Target, a DNA-binding domain protein from unclassified Caudoviricetes: MFFIIHGAIVYLIETKRDLEMNIGKSISVACAMRTKTRGELAECLGVNKQTVSNWSQGHTSPKPFQMELIAAFFGMKTSEFIALGEDE

Starting nanobody, numbered sequentially along the chain: QVQLVETGGGSVQAGDSLTLSCAASERIDGFALMGWYRQVPGKEREPVAALLSAEDSANYADSVEGRFTISRDNAKNTMYLRMSSLKPEDTAVYYCAALRISRSGRTSMYWGQGTQVTVSS

This is the structural model for those sequences.
């Protein structure tokens, strides 16, 4: 019981970190693919450059609605955008 | 150059409804994104609602979902934001925005001038 519960908590924490790093990679890859800067993305979304920098570094993650807008900025579906950071 | 003009802002009481309009100087069916943003002084501009062409969908910020409805009329080159059950927290300048992506992949973001919405308790 406790071992399974502890393992689930650690798994959830690690999964959240992986998602944040994957989205950060998606932003970096998409910027390179579309020849866009993080600053241009920040202006489009109406957020500070630091906010985009935090997303790119995997410190925080965009909200789901913001992910839709990021993908639209890069001219792709949200699923396509997310996939950029999943494969290495 | 695309021009976007917002109308319909004003002062209302909590619980009231308002509809904002955004008229575009050209056809709106070619934009990757058309949407509404809002800004409170001293805070970042935040997205409120968007029509996303690639998804063929309307999407909303959590704070307005169920209360706001985005729509468009392509024949009139106009986008709308129907706001119901307004709260004092909805007080902001509302901007319409459009994102065009050229065939070469160049992105251009167009903004309206903004229209004030004030909701009194």
């Amino acid at each position: 019981m406790f071992f399974i519960i502890h393992g689930a908590i650690v798994y959830l924490i690690e999964t959240k970190r992986d998602l944040e790093m994957n989205i950060g990679k998606s932003i970096s890859v998409a910027c390179a693919m579309r020849t866009k800067t993080r600053g241009e993305l920040a202006e489009c979304l109406g957020v500070n450059k630091q906010t985009v920098s935090n997303w790119s570094q995997g410190h925080t993650s965009p909200k789901p609605f913001q992910m839709e807008l990021i993908a639209a900025f890069f001219g792709m579906k949200t699923s396509e955008f997310i996939a950029l950071g999943e494969d290495e | 150059q695309v021009q976007l003009v917002e109308t319909g802002g004003g002062s209302v009481q909590a619980g009231d409804s308002l509809t904002l309009s955004c008229a575009a100087s050209e056809r709106i069916d070619g934009f990757a994104l058309m949407g509404w943003y809002r800004q409170v002084p001293g805070k970042e501009r935040e997205p409120v609602a968007a029509l996303l062409s690639a998804e063929d969908s309307a999407n909303y910020a959590d704070s307005v979902e169920g209360r706001f409805t985005i729509s468009r009329d392509n024949a009139k080159n106009t986008m709308y934001l129907r706001m119901s059950s307004l709260k004092p927290e909805d007080t902001a300048v509302y901007y319409c925005a459009a994102l065009r992506i050229s065939r070469s992949g160049r992105t251009s973001m167009y903004w309206g001038q903004g229209t004030q919405v004030t909701v009194s308790s």

All structures and binding outcomes here are computed predictions, not measurements.

## Variant 1

With N59S+R106L, predicted binding is much stronger than in the starting design. In CDR2, N59 rests against the target's helical residues F65 and E68, whereas serine keeps the F65 contact and hydrogen-bonds to E68. CDR3 position 106 only grazes target K36 either way, though leucine removes a positive charge near that lysine. Either change could contribute, and the pair becomes the baseline.

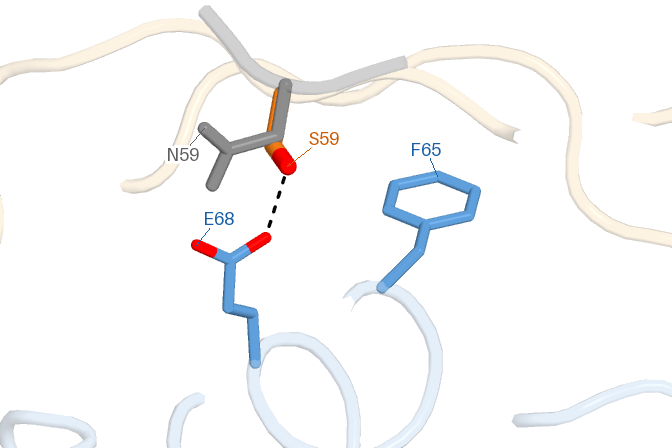
N59S beside target F65 and E68, with the old side chain gray, the new one orange and target residues blue. Each close-up shows one of several predicted models, with close polar atoms joined by dashes; the text follows the consensus of the predictions, so the two can differ.

## Variant 2

A32L+E55W+L99M behaves as a severely compromised binder in the model. No reliable pose emerges, so the new contacts are unknown. In the baseline, A32 skims target A72, L99 lies against F73, and E55 hydrogen-bonds to target T78 and its backbone. Tryptophan cannot accept hydrogen bonds as glutamate does, which is one possible cause.

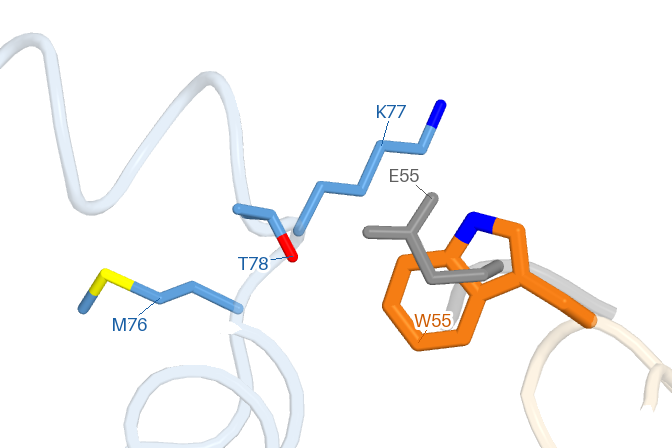
E55W with target M76, K77 and T78.

## Variant 3

Once A32S+E55D+L99F+G105D is introduced, the predicted interaction weakens sharply. S32 gains a hydrogen bond to the backbone of target A72, and F99 keeps the contact with F73. However, D55 loses hold of target K77 and T78, perhaps because aspartate is too short, and the backbone hydrogen bond from position 105 to target K36 disappears.

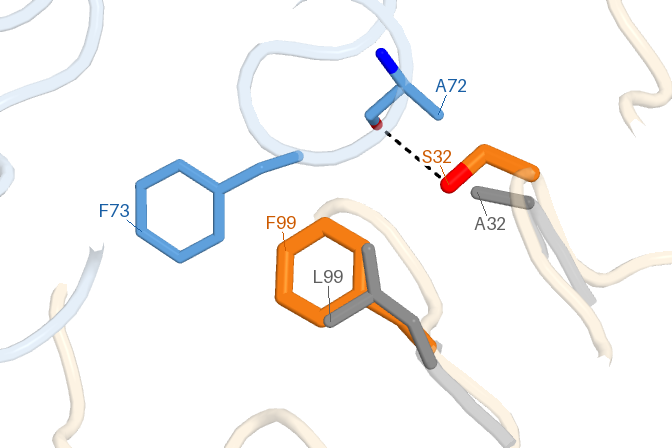
L99F and A32S with target A72 and F73.

## Variant 4

Following A54L+E55R+S59N+L106G, the nanobody is expected to bind far less tightly. It has no dependable placement on the target. Binder A54 and E55 both touch target K77 in the baseline, so arginine at 55 could introduce repulsion, but the four mutations cannot be separated.

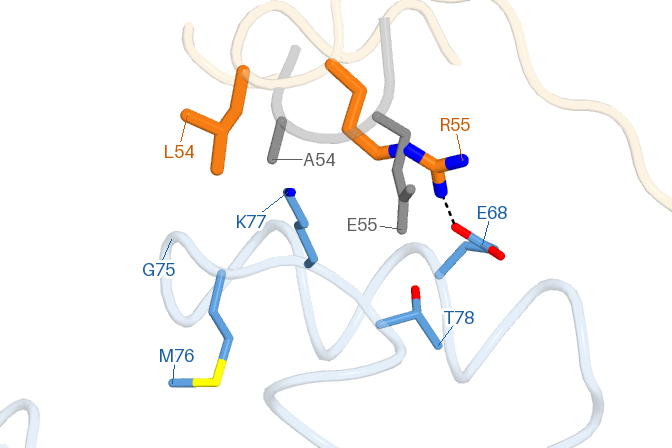
E55R and A54L with target E68 and G75 through T78.

## Variant 5

A50V+L52M+G105D+L106Q weakens predicted binding. Valine shifts the contact at position 50 from target F65 to L69, while M52 lies against E68 as leucine did. D105 again lacks the backbone bond to target K36, and Q106 makes no lasting contact. Binder L33 and M109 also let go of target L69 and C44, suggesting poorer packing against the helices.

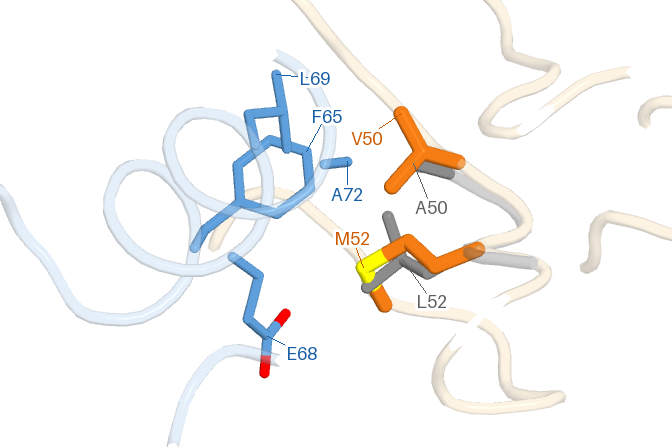
L52M and A50V with target F65, E68, L69 and A72.

## Variant 6

In the E55D+S59N+I101L variant, the modelled association is much weaker than in the baseline. The model cannot settle on a pose. The mutations alter the side chains that hydrogen-bond to target T78 and E68, which may matter more than reshaping I101, a CDR3 residue that only brushes target A72 through G75.

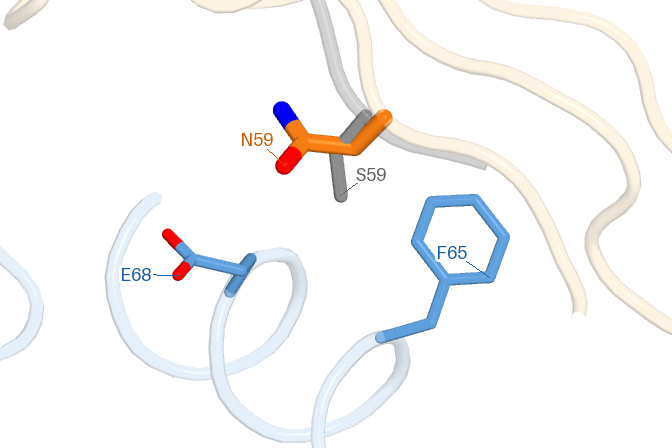
S59N with target F65 and E68.

## Variant 7

E55D+S59N+S102T+L106G is predicted to be a much poorer binder. D55 has no steady partner, and N59 keeps target F65 but lacks the bond to E68. Neither T102 nor G106 engages the target, and binder G105 loses its backbone bond to K36. Losing polar contacts in both CDR2 and CDR3 plausibly explains the drop.

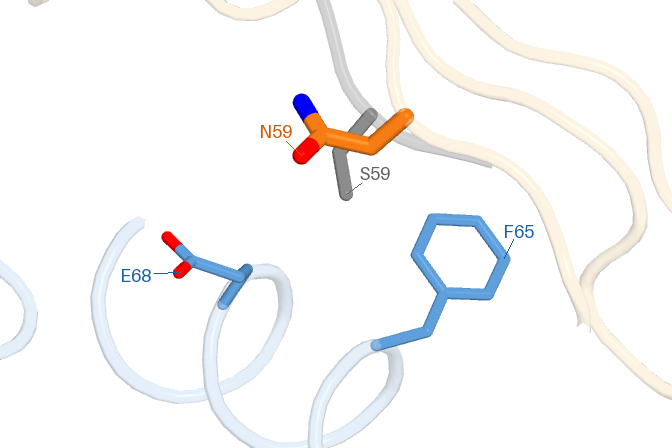
S59N shown against target F65 and E68.

## Variant 8

With A50H+S59N+T107Q, the computed interaction falls off steeply. No trustworthy complex forms. In the baseline, A50 sits against target F65, while T107 hydrogen-bonds to K36 and also touches F73. Larger polar side chains may fit these sites poorly, though the return to N59 could also contribute.

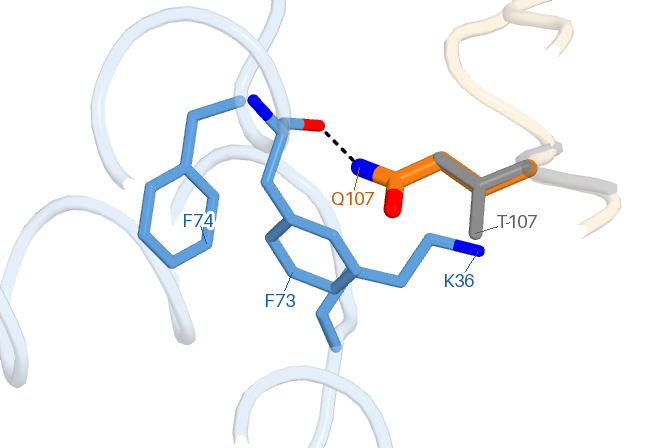
T107Q with target K36, F73 and F74.

## Variant 9

After S59N+I101R, the nanobody is predicted to hold the target far less tightly. The pose is too uncertain to read contacts from. Beyond giving up the serine at target E68, this variant puts a long, charged side chain where I101 skims the nonpolar end of a target helix, which may be unfavorable.

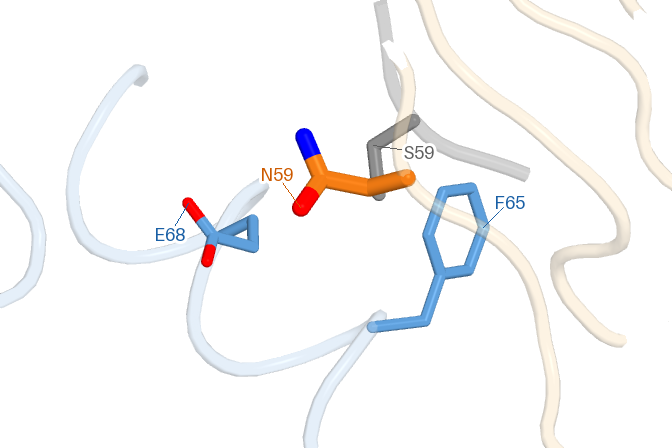
S59N near target F65 and E68.

## Variant 10

A54S+E55V+S59M greatly weakens modelled binding. Again, no convincing pose appears. Valine and methionine are poor substitutes for the polar side chains that bond to target T78 and E68, and serine at 54, beside target K77, evidently does not compensate.

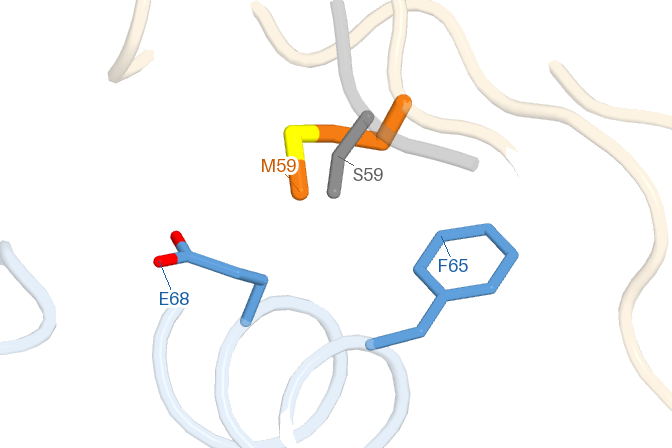
S59M with target F65 and E68.

## Variant 11

In the A54L+R100E+S102R variant, predicted binding is stronger than in the baseline. Where A54 touched target K77, leucine lies against G75 and M76 in the same loop. Positions 100 and 102 have no steady target contact before or after, and binder T107 loses contact with F73. Nonpolar packing by L54 is the likeliest explanation, although indirect CDR3 effects remain possible. Its presence in variant 4 suggests that it cannot offset the other changes there. This design becomes the baseline.

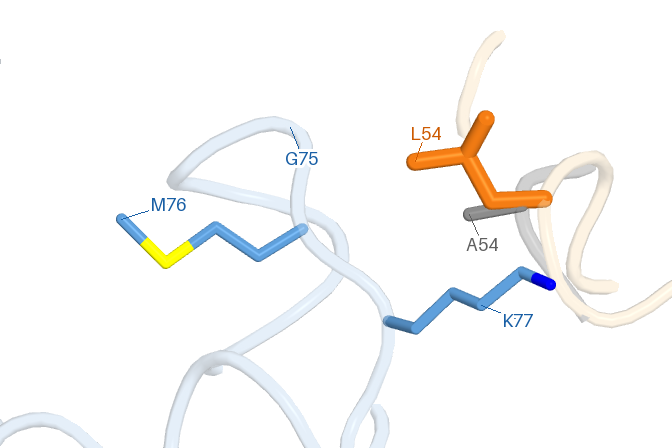
A54L with target G75, M76 and K77.

## Variant 12

A32P+S59Y+I101S+L106F comes out as a greatly impaired binder in the prediction. P32 settles against target A72, S101 hydrogen-bonds to the backbone of F73 and G75, and F106 still only grazes K36. Y59 keeps target F65 but loses the E68 bond, while binder A50 and A61 both leave F65 and binder E44 loses its backbone bond to target N48. The bulky tyrosine may be prying this side of the interface open.

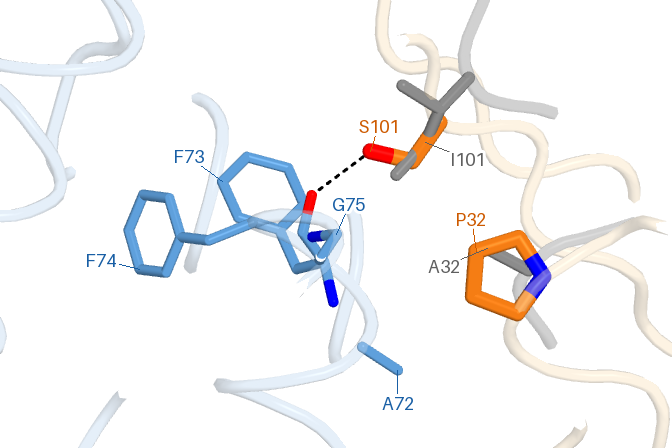
I101S and A32P with target A72 through G75.

## Variant 13

Once L33I+S59N+G105L+L106F is in place, the expected interaction weakens. In CDR1, I33 preserves leucine's contacts with target L69 and A72, and position 106 remains marginal. The likelier costs are the lost hydrogen bonds from position 59 to target E68 and from the backbone of 105 to target K36.

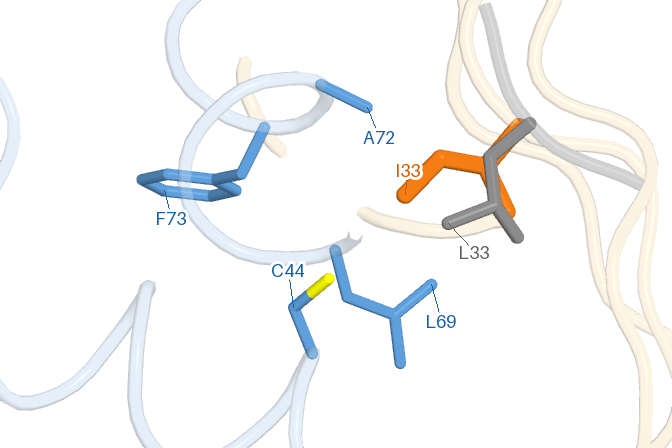
L33I with target C44, L69, A72 and F73.

## Variant 14

Following L54A+S59N+L106G, the nanobody should bind much less tightly, according to the model. A54 gives up target G75 and M76 and returns to K77, while G106 stays at the fringe of K36. Here N59 does hydrogen-bond to target E68, so that bond alone does not secure a good outcome. Reduced packing at 54 may contribute, but the contacts do not fully explain so large a drop.

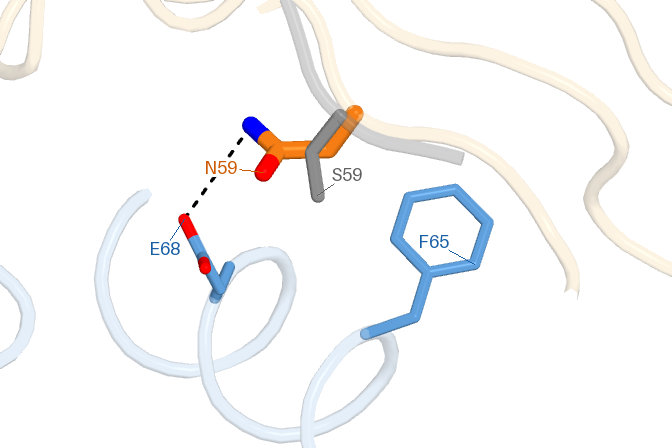
S59N alongside target F65 and E68.

## Variant 15

L54I+E55D strongly reduces predicted binding. Isoleucine touches target M76 and K77 instead of G75 and M76, and D55 loses glutamate's contacts with K77 and T78. Since the negative charge is retained, side-chain reach seems to matter at 55, although the branched isoleucine may share responsibility.

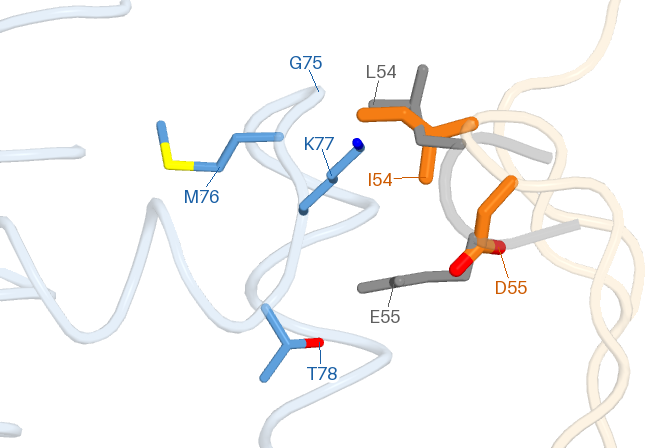
L54I and E55D with target G75 through T78.

## Variant 16

With L52I+L54W+L99I+I101Q, the computed association is stronger than in the baseline. I52 keeps target E68 and adds A72, while I99 moves from F73 to A72. The broad ring of W54 spans target A72, G75, M76 and K77, and Q101 turns a glancing contact into packing and a hydrogen bond with the backbone of G75. Binder G105 gains a backbone bond to target R34.

Fuller coverage of this helix end and loop probably outweighs the costs: binder L33 leaves target L69, A50 leaves F65, E44 loses its backbone bond to N48, and E55 now sits near the like-charged target E68. All four mutations are kept.

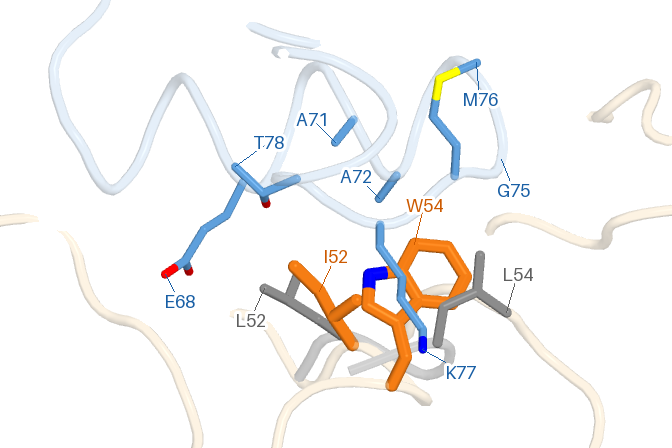
L54W and L52I with target E68, A71, A72 and G75 through T78.

## Overall design

Variant 16 is the best design, with a confidently modelled interface and much stronger predicted binding than the start. It carries L52I+A54W+N59S+L99I+R100E+I101Q+S102R+R106L.

Final sequence: QVQLVETGGGSVQAGDSLTLSCAASERIDGFALMGWYRQVPGKEREPVAALISWEDSASYADSVEGRFTISRDNAKNTMYLRMSSLKPEDTAVYYCAAIEQRRSGLTSMYWGQGTQVTVSS

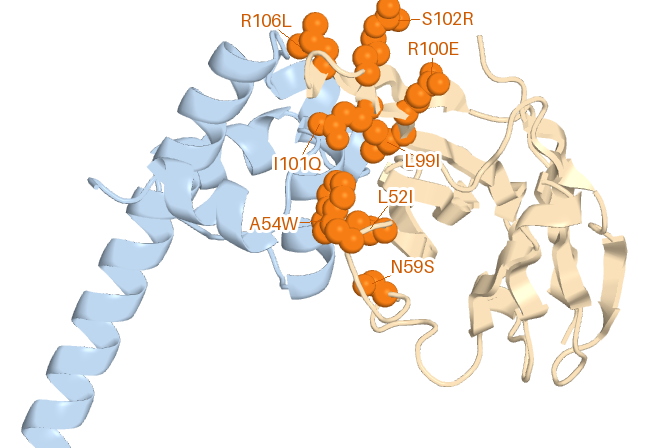
The final complex, with the target pale blue, the binder pale orange and side chains that differ from the start as orange spheres.

## What the target wants

The predictions favor nonpolar cover along the target helix from F65 to A72. Binder P47 and A61 meet F65, while L33, I52 and I99 gather around A72. At the adjoining G75–K77 loop, they favor a large hydrophobic residue at 54, with leucine and then tryptophan in the improved designs, and glutamine at 101 to bond with the target backbone. Binder Y37 and M109 cover target C44, while G105, L106 and T107 engage R34 and K36.

They also favor keeping a small hydroxyl side chain at 59 beside target E68, glutamate at 55 and glycine at 105. Every variant replacing S59, E55 or G105 fares worse, though the final design no longer shows the bonds from E55 to target T78. Changes to avoid include a shorter or non-acidic residue at 55, bulk at 50 or 59 near target F65, and glycine at 106. No mutation is tested alone, so these preferences are inferred from combinations.